# Substitutions in a minibinder modelled against RecX

The surface covered by the binder was a largely helical face of the regulatory protein RecX from Pseudomonadota. Leucine side chains and a loop phenylalanine gave it a hydrophobic portion, while arginines, lysines and glutamates supplied charges of both signs. The binder was a three-helix design of 63 residues.

Target sequence: MKFEANEVKAPRSEAPARAPRPGLSLKGRALRYLSAREHSRAELMTKLLPHARAAGDDEQAVARVLDELAAKGFISEARVAESVLHRRAGRLGNARVLQELRAKGLPDDIVREAAEQLQATEEARAYAVWARKFGRPPADAAERARQMRFMASRGFSGASVQRVMRRARDEAQPGNAPSAVSSQDEFGDD

Starting binder sequence: DKVDLRRLRTALLIASGYYAKKFGYSEKWVHRQVKKTMKAYKSGKMTADQVIELLVDLAEAIQ

A model of the two together, with the target as the first chain:
Amino acid sequence: MKFEANEVKAPRSEAPARAPRPGLSLKGRALRYLSAREHSRAELMTKLLPHARAAGDDEQAVARVLDELAAKGFISEARVAESVLHRRAGRLGNARVLQELRAKGLPDDIVREAAEQLQATEEARAYAVWARKFGRPPADAAERARQMRFMASRGFSGASVQRVMRRARDEAQPGNAPSAVSSQDEFGDD
Amino acid sequence: DKVDLRRLRTALLIASGYYAKKFGYSEKWVHRQVKKTMKAYKSGKMTADQVIELLVDLAEAIQ
């Protein structure tokens, strides 16, 4: 019996028995949104509620669909946060990334966990963005101010940017050697 | 309507996985069905809406 004869093997009477629907149900619409990107529960409620009301359903009907999809793993607030971090953290500072997470209506504990991860990496990410955009220390005070404004506009903290500028200056020195006695404090990474 | 191919495949894996668990099909069966459906979508034999309808049907069969 060949695989292409799965019409014989596949228990078609056990496959979904529902008649094809002419349009998408609330669950179908939710799955279509989720096929394009991760969505928080709050985002899906906002998008689905008008369709539910037009069909004579209420918010509770939408909530039941979202509960089912969350239980089956189609919706995950943690994956939404991970997706935002993956897309944004290489280009933006912590303030801008956290603003996006909060705008998506994510639970406080998920936002807090993301903030802790972001805090541990902001200086390294800031350096990467700075190196890609500029790649060398500013030649004068006007250029330094311009570089600082760019980094601030991306959401990097002043402290992270100051450390990036200090590192860039130190690495540009001949020999790449620290002073005879290093007095520069090492900042924590946790 | 725009879909992400990786996300569509993941949704099919989830739905087909629940279906297979309920009706006693193997993980190999799940991956074959997902591969077949993705091939049909990529070749234009199925639209995005038709794949979404399949997802709904699979999810409802496991209720």
């Amino acid at each position: 019996m060949k695989f292409e004869a799965n019409e014989v093997k596949a228990p078609r009477s056990e496959a979904p028995a529902r008649a094809p629907r002419p349009g998408l149900s609330l669950k179908g619409r939710a799955l279509r949104y989720l096929s394009a990107r991760e969505h928080s529960r709050a985002e899906l409620m906002t998008k689905l509620l008008p369709h539910a009301r037009a069909a004579g359903d209420d918010e509770q009907a939408v909530a039941r669909v979202l509960d089912e999809l969350a239980a089956k793993g189609f919706i995950s607030e943690a994956r939404v946060a991970e997706s935002v971090l993956h897309r944004r953290a290489g280009r933006l500072g912590n303030a801008r990334v956290l603003q996006e997470l909060r705008a998506k209506g994510l639970p406080d504990d998920i936002v807090r966990e993301a903030a802790e991860q972001l805090q541990a990496t902001e200086e390294a990410r800031a350096y990467a963005v700075w190196a890609r955009k500029f790649g060398r220390p500013p030649a004068d005070a006007a250029e330094r101010a311009r570089q600082m404004r760019f980094m601030a506009s991306r959401g990097f903290s002043g402290a992270s940017v100051q450390r990036v500028m200090r590192r860039a200056r130190d690495e540009a020195q001949p020999g790449n050697a620290p002073s005879a006695v290093s007095s520069q404090d090492e900042f924590g990474d946790d | 309507d725009k879909v992400d191919l990786r996300r569509l495949r993941t949704a099919l894996l989830i739905a087909s996985g629940y279906y297979a668990k309920k009706f006693g099909y193997s993980e190999k069966w799940v991956h074959r069905q997902v591969k077949k459906t993705m091939k049909a979508y990529k070749s234009g034999k199925m639209t995005a809406d038709q794949v979404i309808e399949l997802l709904v049907d699979l999810a409802e069969a496991i209720q």

All structures and outcomes described here were computational predictions, and none was measured in the laboratory. Each trial made one substitution in the template, meaning the best design up to that point, and was compared with it.

## The start of helix 1

In trial 1, L8E was predicted to bind far worse than the starting design. Binder Leu8, in helix 1, had only grazed target Ser35, yet the glutamate variant could not be placed on the target with confidence. So small a contact did not explain the loss. Leucine may have supported the binder's own packing, in a place poorly suited to a charge.

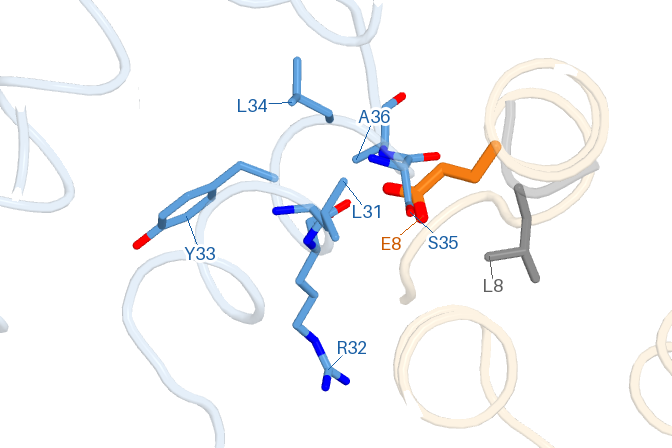
L8E, with the variant laid onto the earlier design's pose, showing the old side chain in gray, the new one in orange and target residues Leu31 to Ala36 in blue. These views use one predicted model apiece and draw its polar contacts as dashes; the text counts only contacts that most of the models share.

Trial 2, D4A, also ranked far lower. Binder Asp4, in the loop before helix 1, had formed a hydrogen bond from its backbone to that of target Ser35, whereas the variant had no reliable binding arrangement. Alanine retained the backbone groups needed for this bond, so the effect was probably indirect. Aspartate often caps the start of a helix and may have held this loop in shape.

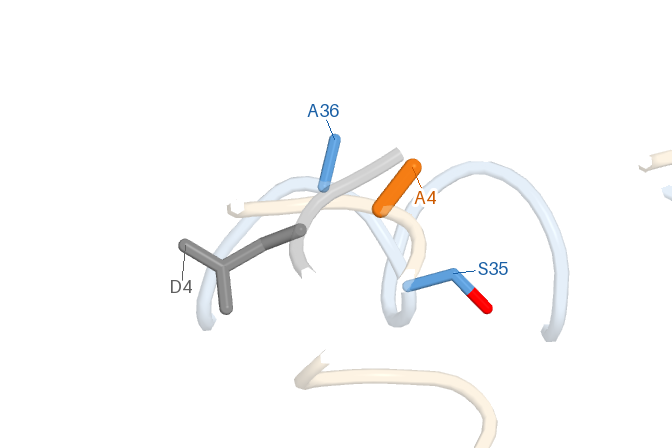
D4A near target Ser35 and Ala36, with the variant superimposed on the earlier design's pose.

In trial 3, D4M was predicted to be severely damaging. The placement of the binder again became uncertain, and with it the backbone bond to target Ser35. Neither a small nor a long nonpolar side chain could replace binder Asp4, which suggested a need for its short, polar, acidic character.

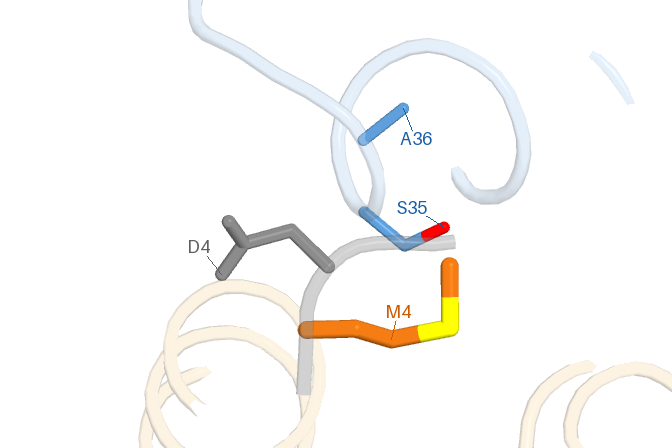
D4M beside target Ser35 and Ala36.

## Helix 3 and the target's N-terminal region

Trial 4, D57N, left computed binding about the same. Binder Asp57, in helix 3, had made marginal contact with target Arg18, and the neutral asparagine brushed target Phe3 instead. The binder shifted, bringing its Ala15, Leu55 and Val56 against target Phe74, Leu31 and Gly28, respectively. This packing brought no net benefit, and the starting design remained the template.

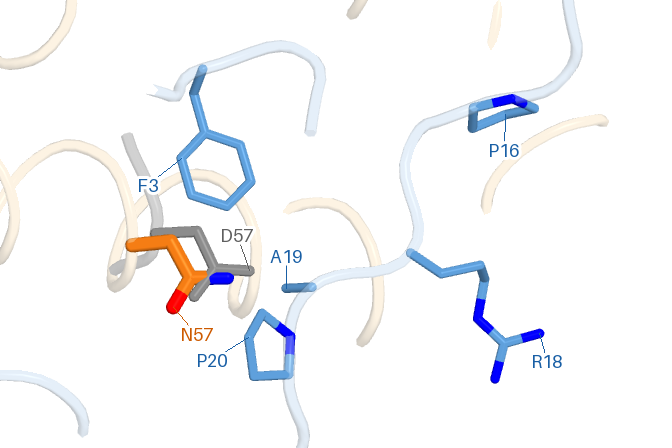
D57N with target Phe3, Pro16, Arg18, Ala19 and Pro20.

## The target-facing side of helix 1

In trial 5, R7L was predicted to bind far better and became the template. Binder Arg7 had formed a hydrogen bond to the backbone of target Leu34 and a salt bridge with Glu38, while lying against Ser35, Arg37 and Glu38. Leucine gave up both polar interactions but still rested on target Ser35 and Arg37.

The pose shifted, and binder Ala15, Leu55 and Val56 gained the same contacts as in trial 4. Those contacts had not raised the ranking there, so they were unlikely to be the whole explanation. A long, positively charged side chain beside target Arg37 may have cost more than its polar bonds returned.

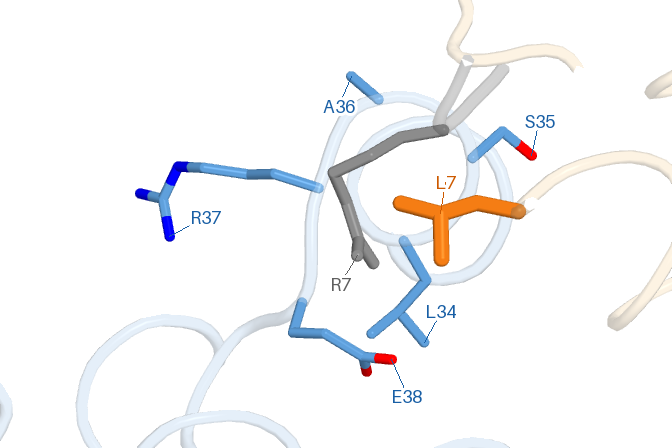
R7L against target Leu34, Ser35, Ala36, Arg37 and Glu38.

With Y18D in trial 6, computed binding went down. Binder Tyr18, farther along helix 1, had lain against target Lys72, which aspartate scarcely reached. The binder moved, and its Ala15 and Ile62 lost their respective contacts with target Phe74 and Lys72. An aromatic ring can cover the hydrocarbon stem of lysine, and an opposite charge apparently did not compensate for that surface.

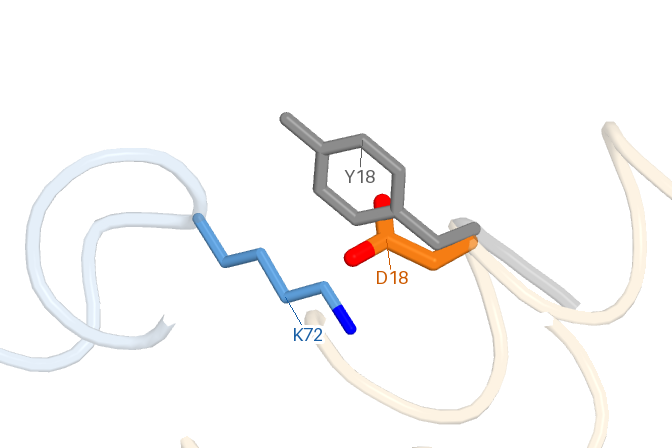
Y18D and target Lys72, with the old binder laid onto the new pose.

Trial 7, T10R, was predicted to stabilize the complex. Binder Thr10 had made no persistent contact with the target, whereas arginine reached from helix 1 to form a salt bridge with target Glu38 and lie against Arg79. The new interactions apparently outweighed any repulsion between the two arginines. Target Glu38 thus regained a charged partner, from a position that seemed better suited to one than binder position 7. The R7L/T10R design was carried forward as the template.

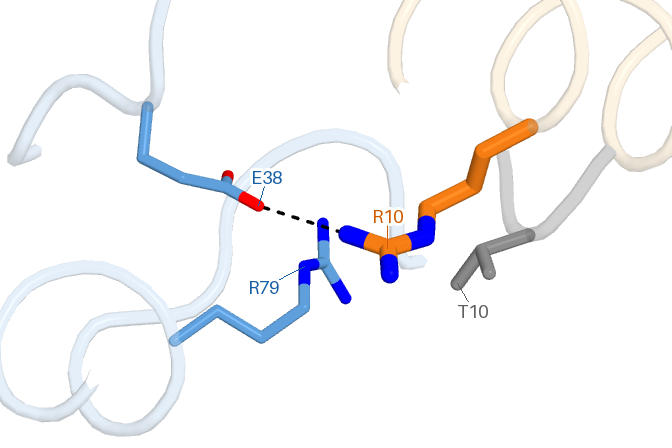
T10R with target Glu38 and Arg79.

## Helix 3 and the binder's C-terminus

In trial 8, E60D ranked about level with the template and was not retained. Binder Glu60, in helix 3, had both packed against target Lys27 and formed a salt bridge with it. The shorter aspartate kept only the bridge and lay near the like charge of target Glu68.

As the pose shifted, binder Ile52 took over contacts with target Leu31 and Gly28 from binder Leu55 and Val56. Binder Glu53 also met target Leu24, and binder Met46 left target Val8. These exchanges appeared to balance out.

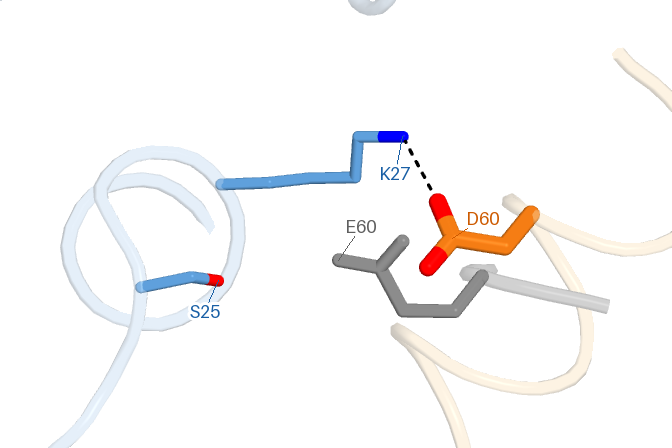
E60D near target Ser25 and Lys27.

Trial 9, L55E, was predicted to be tolerated, without displacing the template. Binder Leu55 had rested on target Leu31, which glutamate only skimmed. In the shifted complex, binder Ile52 covered target Gly28 and Leu31, binder Val56 moved from target Gly28 to Lys27, and binder Ile62 left target Lys72. The isoleucine at 52, a helical turn from the substitution, may have made up for the lost leucine.

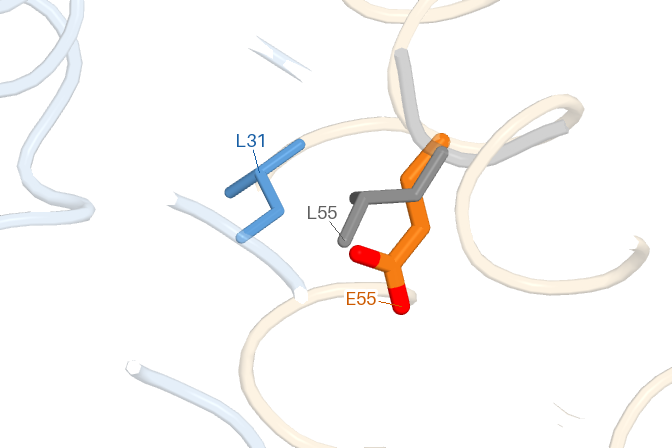
L55E and target Leu31, with the old binder superimposed on the new pose.

Q63E, in trial 10, made no appreciable difference to computed binding. The binder's terminal Gln63 had been in slight contact with target Glu68. Glutamate formed a salt bridge with target Lys27 but also put a negative charge close to Glu68, so attraction and repulsion may have cancelled. The template kept glutamine.

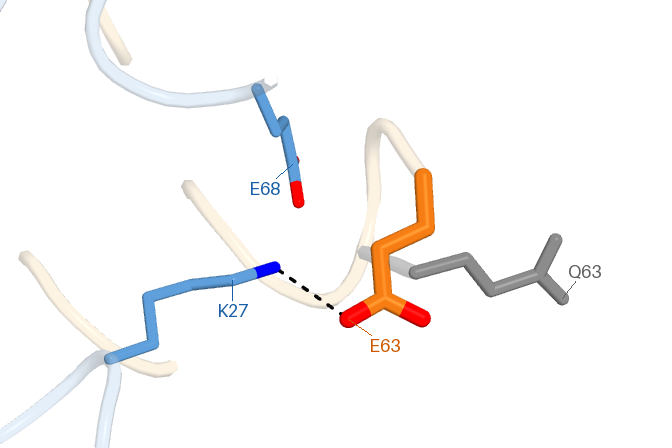
Q63E with target Lys27 and Glu68.

## The interface rim and the hydrophobic patch

In trial 11, Q33E ranked about the same as the template and was set aside. Binder Gln33, in helix 2, had lightly touched target Ala5, and glutamate found no lasting partner. The pose shifted and binder Met46 parted from target Val8, suggesting that these contacts near the target's N-terminus contributed little.

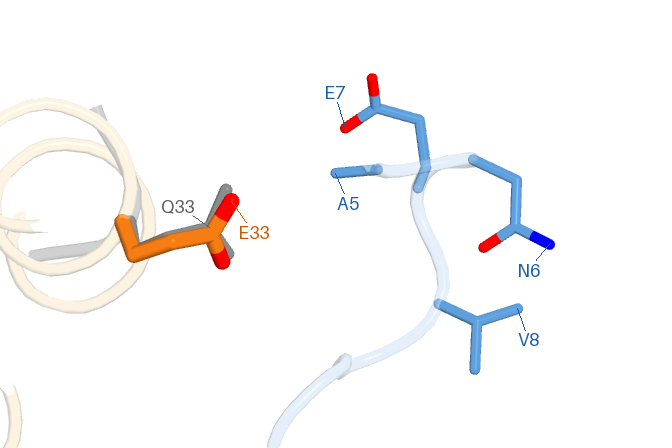
Q33E with target Ala5, Asn6, Glu7 and Val8.

Trial 12, A11M, was predicted to bind about equally well and was not adopted. Binder Ala11, in helix 1, had contacted only target Phe74, while methionine spread across Leu31, Leu34, Ser35 and Phe74. The binder repositioned, so that its Ile52 met target Gly28 and Leu31 and its Gln63 formed a hydrogen bond with target Glu68. However, binder Ala15, Met46 and Leu55 separated from target Phe74, Val8 and Leu31, respectively. The larger side chain seemed to redistribute the packing without improving it.

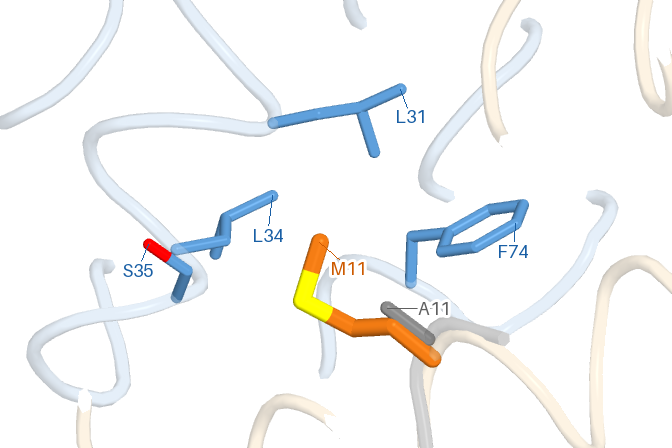
A11M among target Leu31, Leu34, Ser35 and Phe74.

With E53N in trial 13, computed binding was essentially unchanged, and the template stood. Binder Glu53, in helix 3, had made only glancing contact with target Arg12, and asparagine had no consistent partner. Binder Tyr19 and Leu54 gained contacts with target Pro11 and Val8, respectively. Neither the lost charge nor the added peripheral packing appeared to matter much.

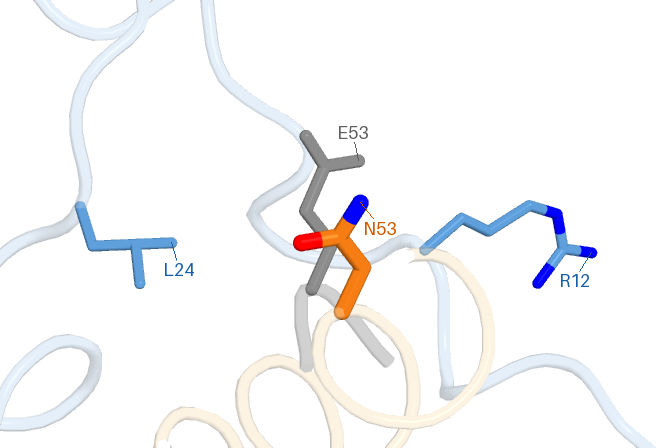
E53N with target Arg12 and Leu24.

## The contact with target Lys72

In trial 14, Y18E was predicted to destabilize the complex. The packing of binder Tyr18 against target Lys72 dwindled to a marginal contact, the pose shifted, and binder Met46 lost target Val8. Although longer than the aspartate of trial 6, glutamate likewise formed no salt bridge with the lysine. Both results suggested that an acid was a poor replacement for the ring.

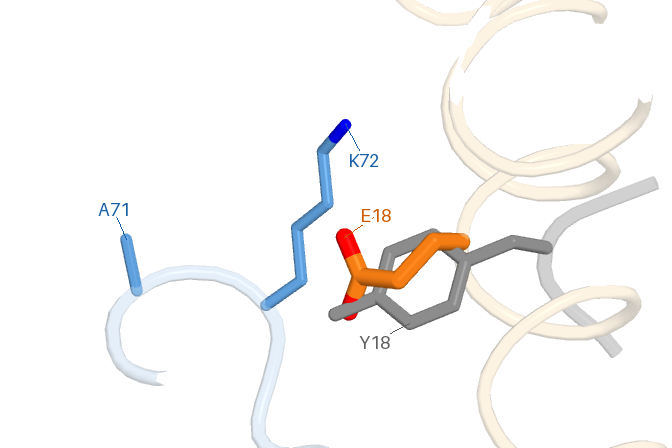
Y18E beside target Ala71 and Lys72.

Trial 15, Y18W, ranked on a par with the template. Tryptophan preserved the packing against target Lys72 and added a hydrogen bond to its backbone, while binder Ala11 and Met46 lost their respective contacts with target Phe74 and Val8. Set against the two acidic variants, this supported a preference for a broad aromatic surface. The extra bond gave no net advantage, and tyrosine was retained.

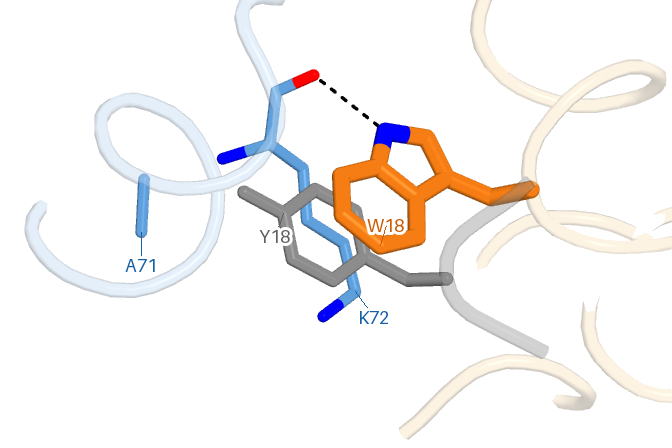
Y18W beside target Ala71 and Lys72.

## Helix 2 and the contact with target Ser35 and Arg37

In trial 16, R32Y was predicted to be neutral and was not carried forward. Neither arginine nor tyrosine at this position in the binder's helix 2 engaged the target consistently, which probably explained why so large a chemical change had so little effect. The contact between binder Met46 and target Val8 again disappeared without evident cost.

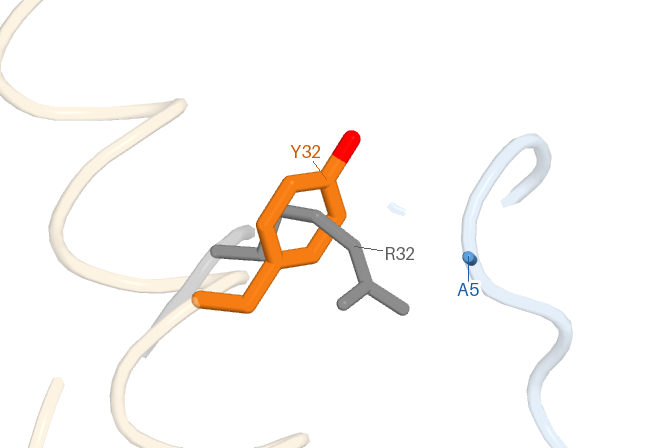
The binder substitution R32Y with target Ala5.

Trial 17, L7N, was predicted to bind about as well as the template, which kept its leucine. Binder Leu7 by then lay against target Ser35, Arg37 and Glu38, and asparagine maintained the contacts with Ser35 and Arg37. Binder Asp4 and Ile14 gained packing against target Ala36 and Gly73, respectively, and binder Met46 left target Val8. Because a polar residue of similar size served equally well, at least with binder Arg10 present, the gain in trial 5 probably owed more to removing arginine than to adding hydrophobicity.

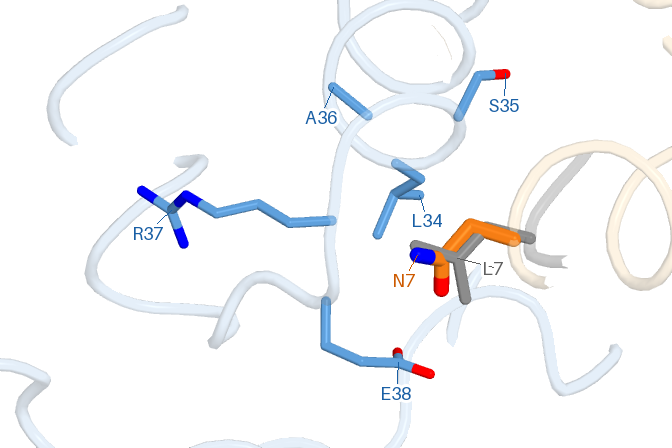
L7N against target Leu34, Ser35, Ala36, Arg37 and Glu38.

## The interface as a whole

The best design overall was R7L/T10R. It ranked far higher than the starting design, and its interface was predicted with confidence.

Final binder sequence: DKVDLRLLRRALLIASGYYAKKFGYSEKWVHRQVKKTMKAYKSGKMTADQVIELLVDLAEAIQ

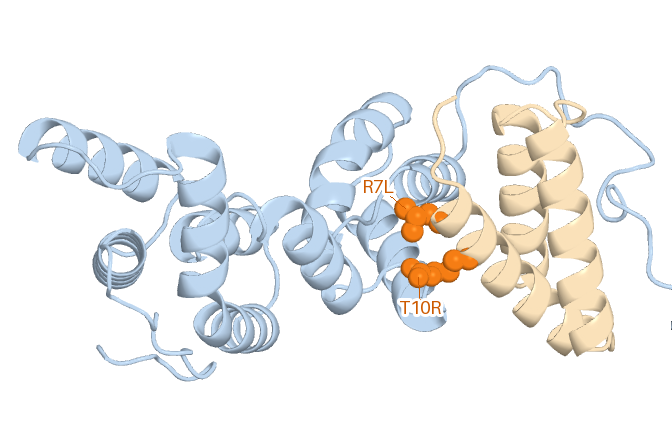
The whole final complex, with the target in pale blue, the binder in pale orange and the side chains changed by R7L/T10R as orange spheres.

The predictions favored a binder anchored by helix 1 and the loop before it. Binder Asp4 made the backbone bond to target Ser35, and a medium-sized neutral residue at position 7, leucine or asparagine, suited target Ser35 and Arg37. Arginine at position 10 paired with target Glu38, and tyrosine or tryptophan at position 18 covered target Lys72. Binder Ala11, Ile14 and Ala15 supplied nonpolar contact with target Phe74, with no predicted benefit from methionine at 11.

Helix 3 completed the modelled interface. Binder Ile52, Leu55, Val56 and Ile62 provided packing, while binder Asp49, Asp57 and Glu60 paired with target Arg32, Arg12 and Lys27, respectively. The substitutions tried in this helix, in helix 2 and at the C-terminus were all tolerated, although positions 49, 52, 56 and 62 were never varied.

The predictions disfavored alanine or methionine at binder position 4, arginine at 7, glutamate at 8 and either acid at 18. They favored placing the positive partner for target Glu38 at binder position 10 and meeting target Lys72 with an aromatic ring.